Client: This site on the chemotaxis protein CheX mixes greasy side chains with charges of both signs, beside an exposed strand edge. How does a minibinder cover the grease while satisfying the polar groups?

The target is: MDVKHIDPFLEALHNVLPMLGFQQITRGKLSVGERFVSGKGVIVLIGTTGDVAGNIAYNLTEEVSKKIASTMMGGMPVDTFDALAQSAVSELVNMLTANAAMTLESRQIKMDISPPTIILGQNSTVTICNSRFLTVEYVVDGMKIDVNFGFNQK

The starting binder is: MRRRRELTEEEKREIKEMVRYAVRLFTGEDDVPVDITIEPADEDKEPQVGKDVFPVVLPGYRIIIRKRRR

The predicted pose of the binder on its target:
């Protein structure tokens, strides 16, 4: 996996999240995985093509996903991770990925993104690459967000 | 015998690039000269991160990071 293009996605977390009402953004540990992400409740999957090709998977507990959805909807309580809440989390992921794509474009690196796919359930198994991938843990206002980068090598 | 497979040289190279990226993230420096060793971890030990607090984990293996002098 090519690690050269991960920085714009980490920058996007710091650029976008404060604008949406998230305040404390801290990078935790990194982990090396192989082929599969094991879901913690909710996986939001983005495919990429172009100069940066592969998959990005945001791995969250259901509890964290509800809190994120609530923040995206102006603080409305979220009791069930329903279609509206799922749409709110998908919107966040779209904003993060679009910000990263803009940064890459400013560096003459082209990346097209897919619509997000939401995969529900604990212990779901989602293939993101054919080899090793990098997981970066983020803690956002006490909420753990794992970002899994499965970019292909060329 | 089948517990931990031997990493190929290509796999080691790929993982070492990820480790160097982690070093850059945590130090803020683009080209920290480090030596990286990857070895199997036994069942009673968890992977160790080097002295300079580079929290990067490879399940089933130990990553050892040593800074070289300037």
């Amino acid at each position: 996996m090519d690690v050269k293009h991960i920085d714009p996605f980490l920058e996007a977390l710091h650029n976008v999240l404060p604008m949406l009402g998230f305040q404390q953004i801290t990078r935790g540990k990194l982990s090396v995985g192989e082929r599969f992400v094991s879901g913690k409740g909710v996986i939001v999957l983005i495919g990429t093509t172009g100069d940066v090709a592969g998959n990005i998977a945001y791995n969250l507990t259901e509890e964290v996903s509800k809190k994120i959805a609530s923040t995206m909807m102006g603080g409305m309580p979220v009791d069930t991770f329903d279609a509206l809440a799922q749409s709110a989390v998908s919107e966040l992921v779209n904003m993060l990925t679009a910000n990263a794509a803009m940064t890459l474009e400013s560096r003459q690196i082209k990346m097209d993104i897919s619509p997000p796919t939401i995969i529900l359930g604990q212990n779901s198994t989602v293939t993101i690459c054919n080899s090793r991938f990098l997981t970066v843990e983020y803690v956002v206002d006490g909420m753990k967000i794992d970002v899994n980068f499965g970019f292909n090598q060329k | 015998m089948r517990r931990r497979r031997e990493l190929t040289e290509e796999e080691k190279r790929e993982i070492k690039e990820m480790v160097r990226y982690a070093v850059r993230l945590f130090t803020g420096e683009d080209d920290v000269p480090v030596d990286i060793t990857i070895e199997p971890a036994d069942e009673d030990k968890e992977p160790q991160v080097g002295k300079d607090v580079f929290p990067v984990v490879l399940p089933g293996y130990r990553i050892i990071i040593r800074k070289r002098r300037r």

Consultant: It lays its first helix across the site and pairs a loop with the strand. All structures and outcomes here are model predictions, not experimental results. Each trial alters the template, meaning the best design so far.

Client: Suppose someone swaps in A22I. Is that a predicted upgrade for binding?

Consultant: No, a large downgrade. The binder's helical Ala22 only grazes target Leu30, and with isoleucine no reliable bound arrangement emerges. There may be too little room for a branched side chain.

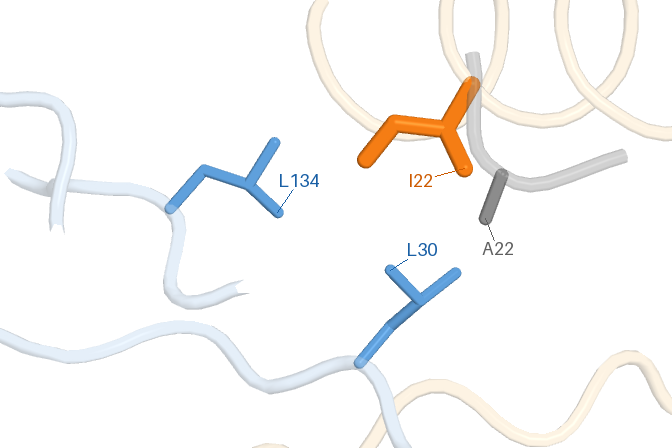
A22I near target Leu30 and Leu134, with the old side chain gray, the new one orange and target residues blue. In every panel, a dashed line is a polar contact in that particular model; the text follows the consensus of the predictions, so the two can differ.

Client: Is the Y21F variant predicted to bind worse than the template?

Consultant: Yes, far worse. The binder's helical Tyr21 rests against target Val3, Ile6, Asp7 and Leu134 and hydrogen-bonds to Asp7. Phenylalanine lacks the hydroxyl, and the docking becomes uncertain, suggesting that this bond helps position the ring.

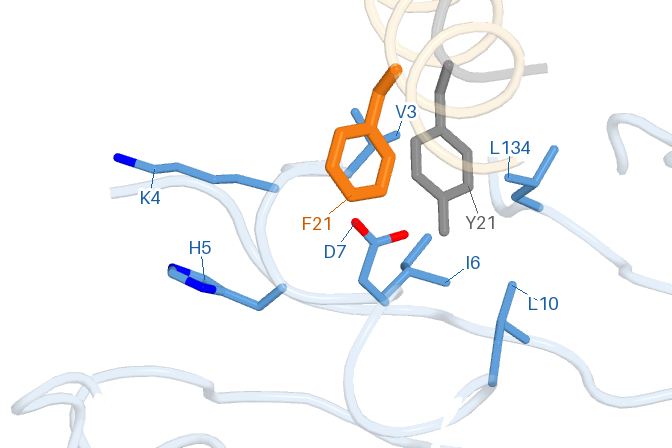
Y21F, overlaid on the template's pose, with target Val3, Ile6, Asp7 and Leu134.

Client: What would you expect from E14D, R24H and V56L together?

Consultant: Expect much weaker binding. In the binder's helix, Asp14 keeps Glu14's hydrogen bond to the target's Met1 backbone but loses the one to Ser131, and His24 reduces a salt bridge with target Asp7 to a hydrogen bond and packing. The loop's Leu56 extends from target Leu30 to Ser31 and Val32. Several other contacts vanish, including binder Arg5's salt bridge to target Glu34. The polar losses may outweigh the added packing, but no swap is isolated.

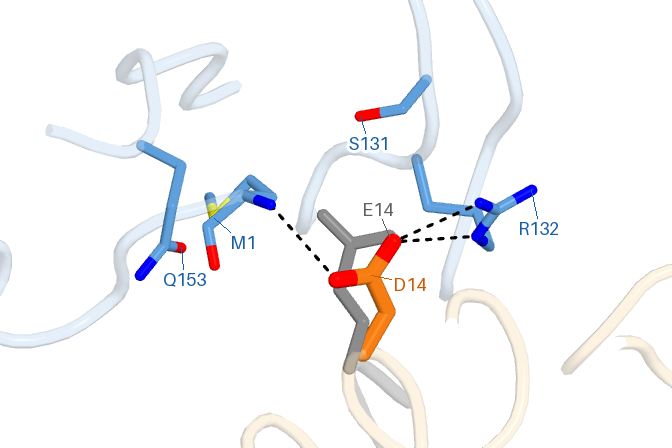
E14D beside target Met1, Ser131 and Arg132.

Client: Does E14R push the predicted affinity up or down?

Consultant: Down, sharply. Besides making those hydrogen bonds, binder Glu14 lies against target Arg132. Arginine would put two positive charges together, which plausibly explains why the variant finds no convincing placement.

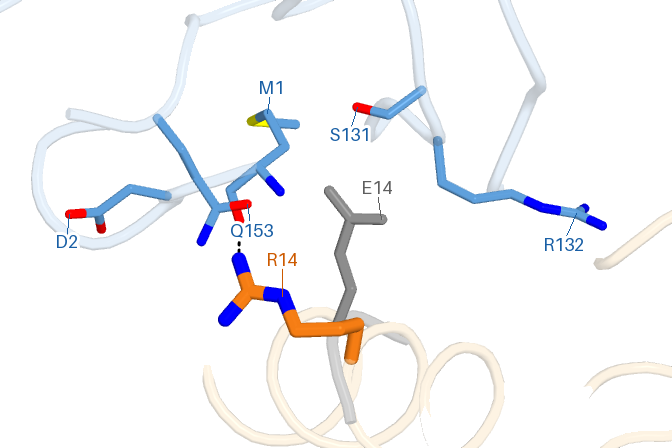
E14R near target Met1, Ser131 and Arg132.

Client: Suppose E14Y goes in instead. Is that a predicted upgrade?

Consultant: No, more of a wash. Binder Tyr14 gives up both hydrogen bonds but lies against target Arg132 and Gln153. A neutral ring apparently compensates through packing, so the acid is not essential. Glu14 stays.

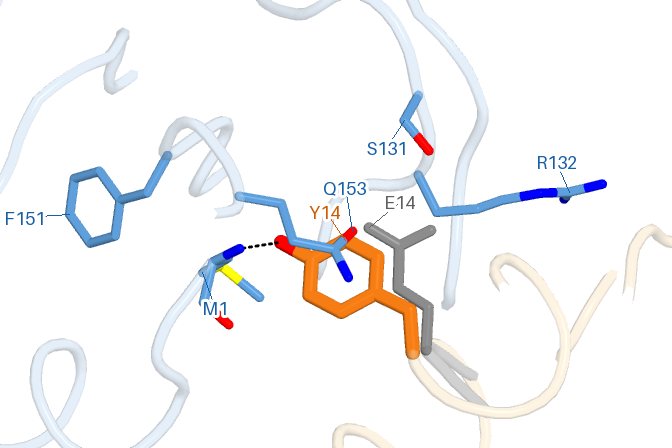
E14Y with target Met1, Ser131, Arg132 and Gln153.

Client: Is the variant with R20A, F26W and P55I worse in predicted binding?

Consultant: Yes, far worse, with no dependable docking. In the binder's helix, Arg20 has no lasting target contact, while Phe26 covers target Leu30. The loop's Pro55 touches target Lys29 and bonds to Leu30 backbone to backbone. A larger ring or a loop without proline could disturb that fit; the blame cannot be divided.

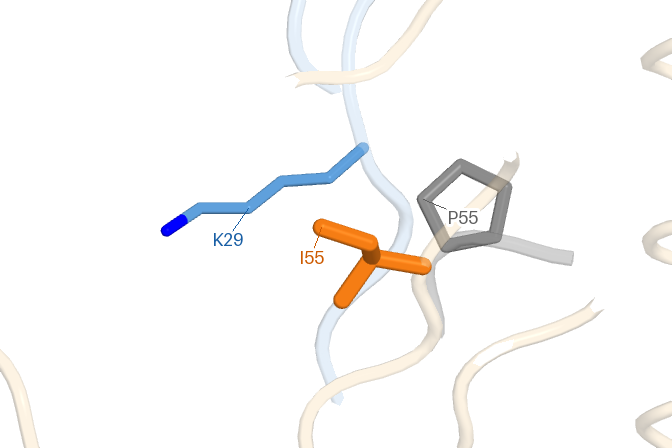
P55I beside target Lys29.

Client: What would you expect from R5T, E14R and R24M?

Consultant: Expect much weaker binding. The binder loses the charges that pair loop residue Arg5 with target Glu34 and helical Arg24 with target Asp7, and no clear complex forms. Since E14R is damaging alone, this says little about either salt bridge.

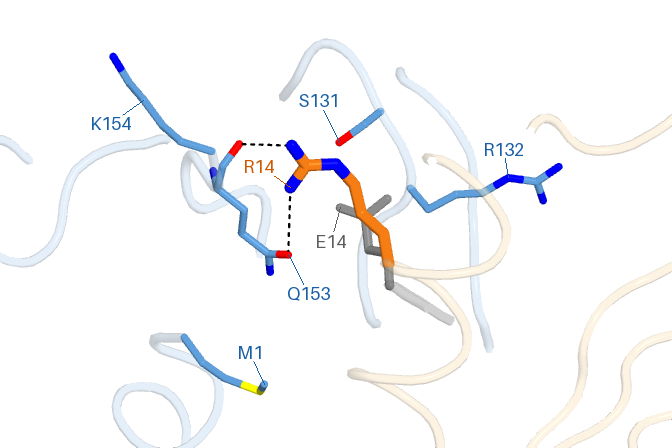
E14R with target Met1, Ser131, Arg132 and Gln153.

Client: I'd welcome your opinion on whether E14Y, V57L and L58W move predicted affinity up or down.

Consultant: Far down, leaving the binding mode unresolved. In the binder's loop, Val57 makes backbone hydrogen bonds with target Leu30 and Val32, and Leu58 leans on Val32. E14Y is tolerated alone, so suspicion falls on the loop swaps, whose bulk may disrupt the pairing.

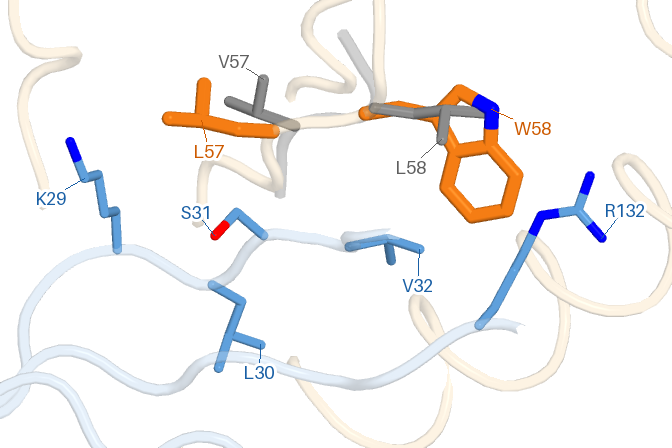
V57L and L58W along target Lys29, Leu30, Ser31 and Val32.

Client: Suppose we combine L25E, F26L and P55Q. Is that a predicted upgrade?

Consultant: No, a large downgrade, without a trustworthy pose. The binder's helical Leu25 nestles against target Leu10, Arg27 and Leu30, and burying an acid among leucines is probably costly. However, the other swaps also alter the binder's contacts with target Leu30 and Lys29.

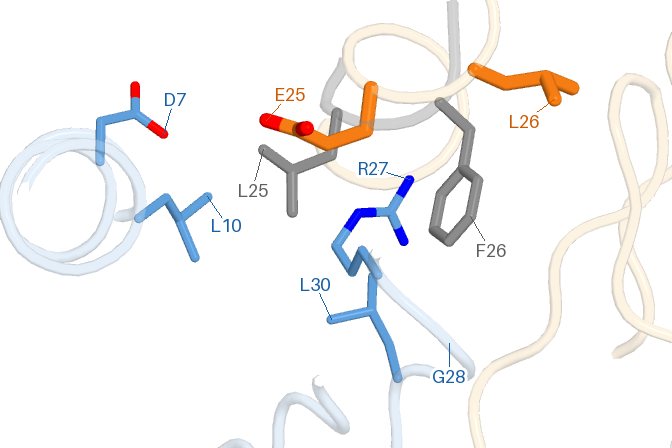
L25E and F26L near target Leu10, Arg27 and Leu30.

Client: Is the variant with E14S, L25M and L58E predicted to be worse?

Consultant: Yes, far worse, and its placement is unclear. On the binder, serine may be too short for Glu14's partners, methionine is floppier than Leu25, and Glu58 brings charge to the target's greasy Val32. Any of these could contribute.

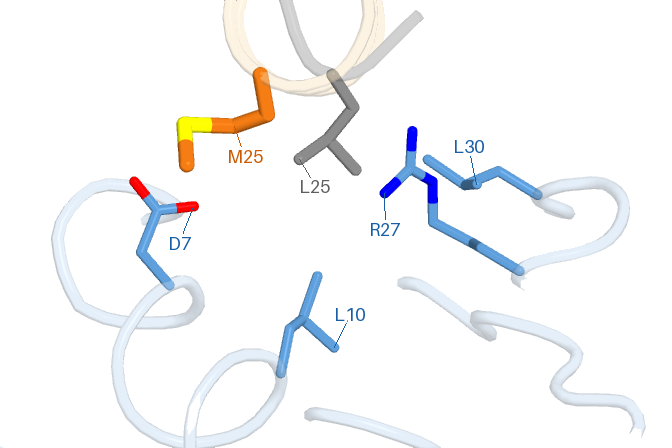
L25M, overlaid on the template's pose, with target Leu10, Arg27 and Leu30.

Client: What would you expect from D52T?

Consultant: Expect stronger binding, probably. Neither aspartate nor threonine at this binder loop position keeps contact with the target, and binder Glu14 even stops packing against target Arg132. The contacts don't explain the gain, though threonine might steady the loop. D52T joins the template.

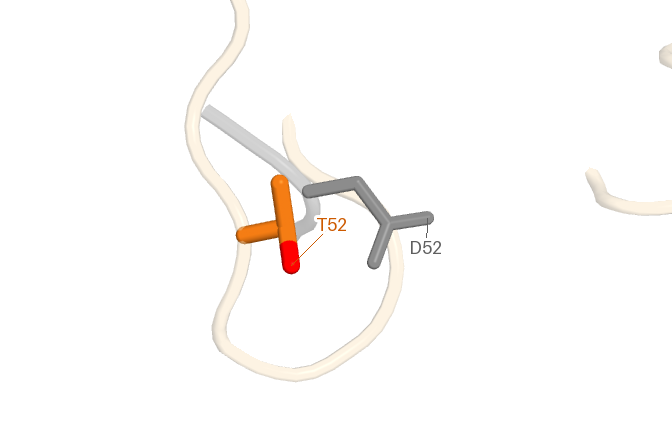
D52T, with no target residue close enough to draw.

Client: Do I15L, Y21F and F26W push predicted affinity up or down?

Consultant: Steeply down. In the binder's helix, Leu15 still meets target Arg132, as Ile15 does. Phe21 gains target Leu10 and Leu30 but loses Asp7, while Trp26 leaves Leu30 and merely brushes Arg27. Binder Glu14 also loses target Ser131. This fits the result for Y21F alone, though the other swaps may add harm.

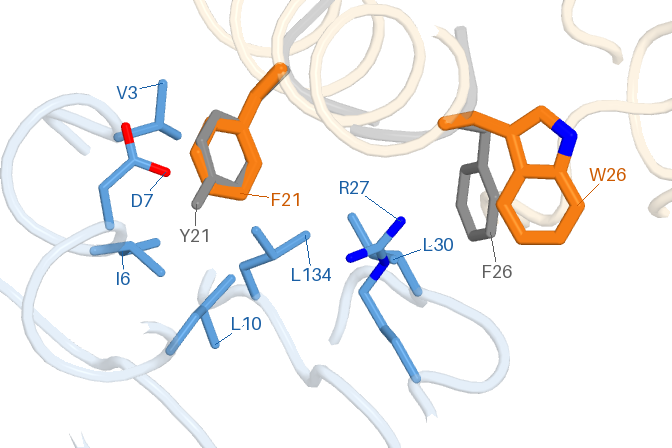
Y21F and F26W with target Asp7, Leu10, Arg27 and Leu30.

Client: Suppose someone swaps in F54I, V56L and L58M. Is that a predicted upgrade?

Consultant: Yes, an upgrade. All sit in the binder's loop. Position 54 has no persistent target contact either way, Leu56 adds target Ser31 to Val56's contact with Leu30, and Met58 keeps Leu58's hold on Val32. Binder Glu14 drops a hydrogen bond to target Gln153. A snugger fit along the strand may help, but V56L also appears in an earlier losing combination, and no swap earns sole credit. All three carry forward.

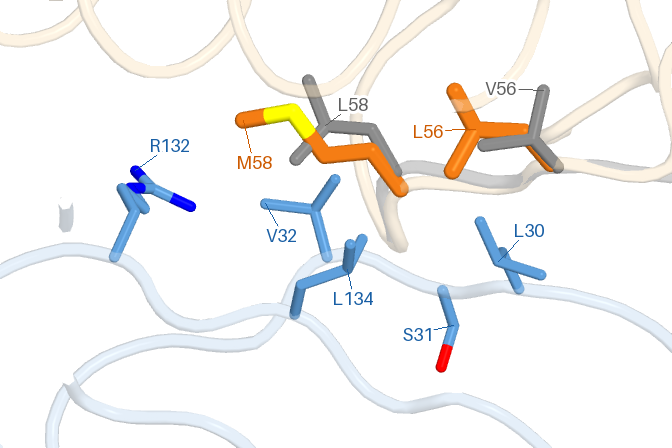
V56L and L58M beside target Leu30, Ser31 and Val32.

Client: Is the E17P variant predicted to bind worse than this template?

Consultant: Yes, far worse. Binder position 17 only skims target Val3 with either residue, but proline lacks a backbone NH and probably distorts the helix. Contacts shift elsewhere: binder Arg5 loses its salt bridge to target Glu34, while binder Glu14 gains one to target Arg132.

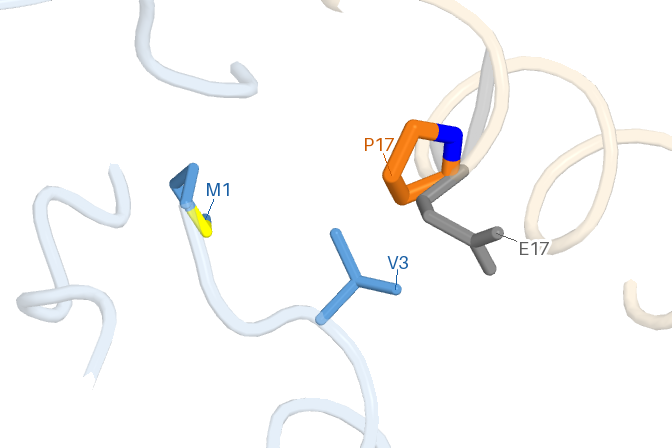
E17P near target Met1 and Val3.

Client: What would you expect from V57E?

Consultant: Expect roughly unchanged binding. The binder's Glu57 keeps the loop's backbone bonds to target Leu30 and Val32, and trades packing on Ser31 for packing and a salt bridge with Lys29. Water competes for exposed charges, which may limit the benefit. Val57 stays.

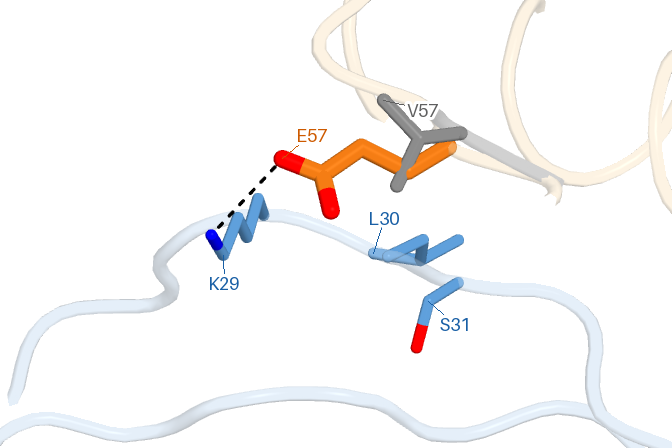
V57E beside target Lys29, Leu30 and Ser31.

Client: And do E11Q, Y21F and R24N send predicted affinity up or down?

Consultant: Far down, with no settled complex. In the binder's helix, Gln11 cannot keep Glu11's salt bridge to target Arg132, though it removes a like charge near target Glu34. Phe21 and Asn24 remove the hydroxyl and positive charge that engage target Asp7. Y21F alone could account for the drop.

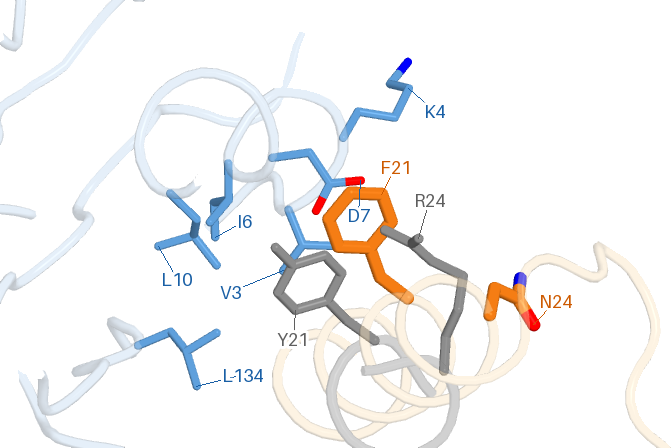
Y21F and R24N, overlaid on the template's pose, with target Val3, Ile6, Asp7 and Leu10.

Client: Which design comes out best overall?

Consultant: The one carrying D52T, F54I, V56L and L58M. It is predicted to bind far better than the start, with a confidently modelled interface.

Its sequence is: MRRRRELTEEEKREIKEMVRYAVRLFTGEDDVPVDITIEPADEDKEPQVGKTVIPLVMPGYRIIIRKRRR

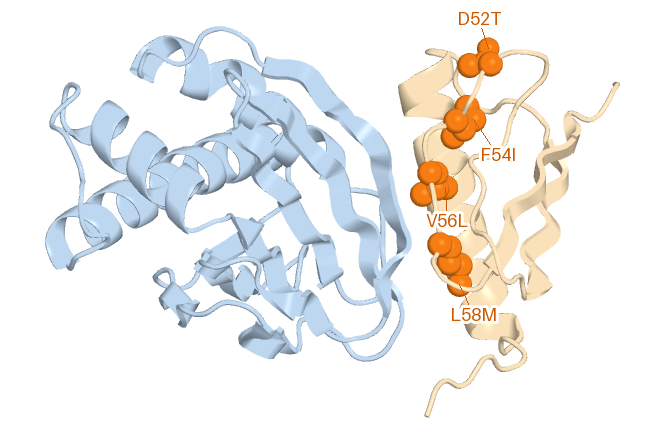
The final complex, with the target pale blue, the binder pale orange and side chains that differ from the start as orange spheres.

Client: So what does this target want from a binder?

Consultant: The predictions favor keeping the helix's greasy face: Met18 against target Met1, Val3, Val32, Arg132, Phe133 and Leu134, then Leu25 and Phe26 over target Leu30, with a small residue at 22. Binder position 21 prefers tyrosine, whose hydroxyl reaches target Asp7. Around that face, the best design pairs binder Arg24, Arg5 and Glu11 with target Asp7, Glu34 and Arg132 respectively, though none is tested alone. Binder position 14 accepts glutamate or tyrosine.

In the binder's loop, the predictions favor backbone pairing from Pro55 and position 57, which takes valine or glutamate, along with threonine at 52 and the combination of Ile54, Leu56 and Met58. They disfavor arginine at 14, proline at 17, phenylalanine at 21 and isoleucine at 22. Less certainly, since these appear only in combinations, they argue against acids or tryptophan at the greasy contacts.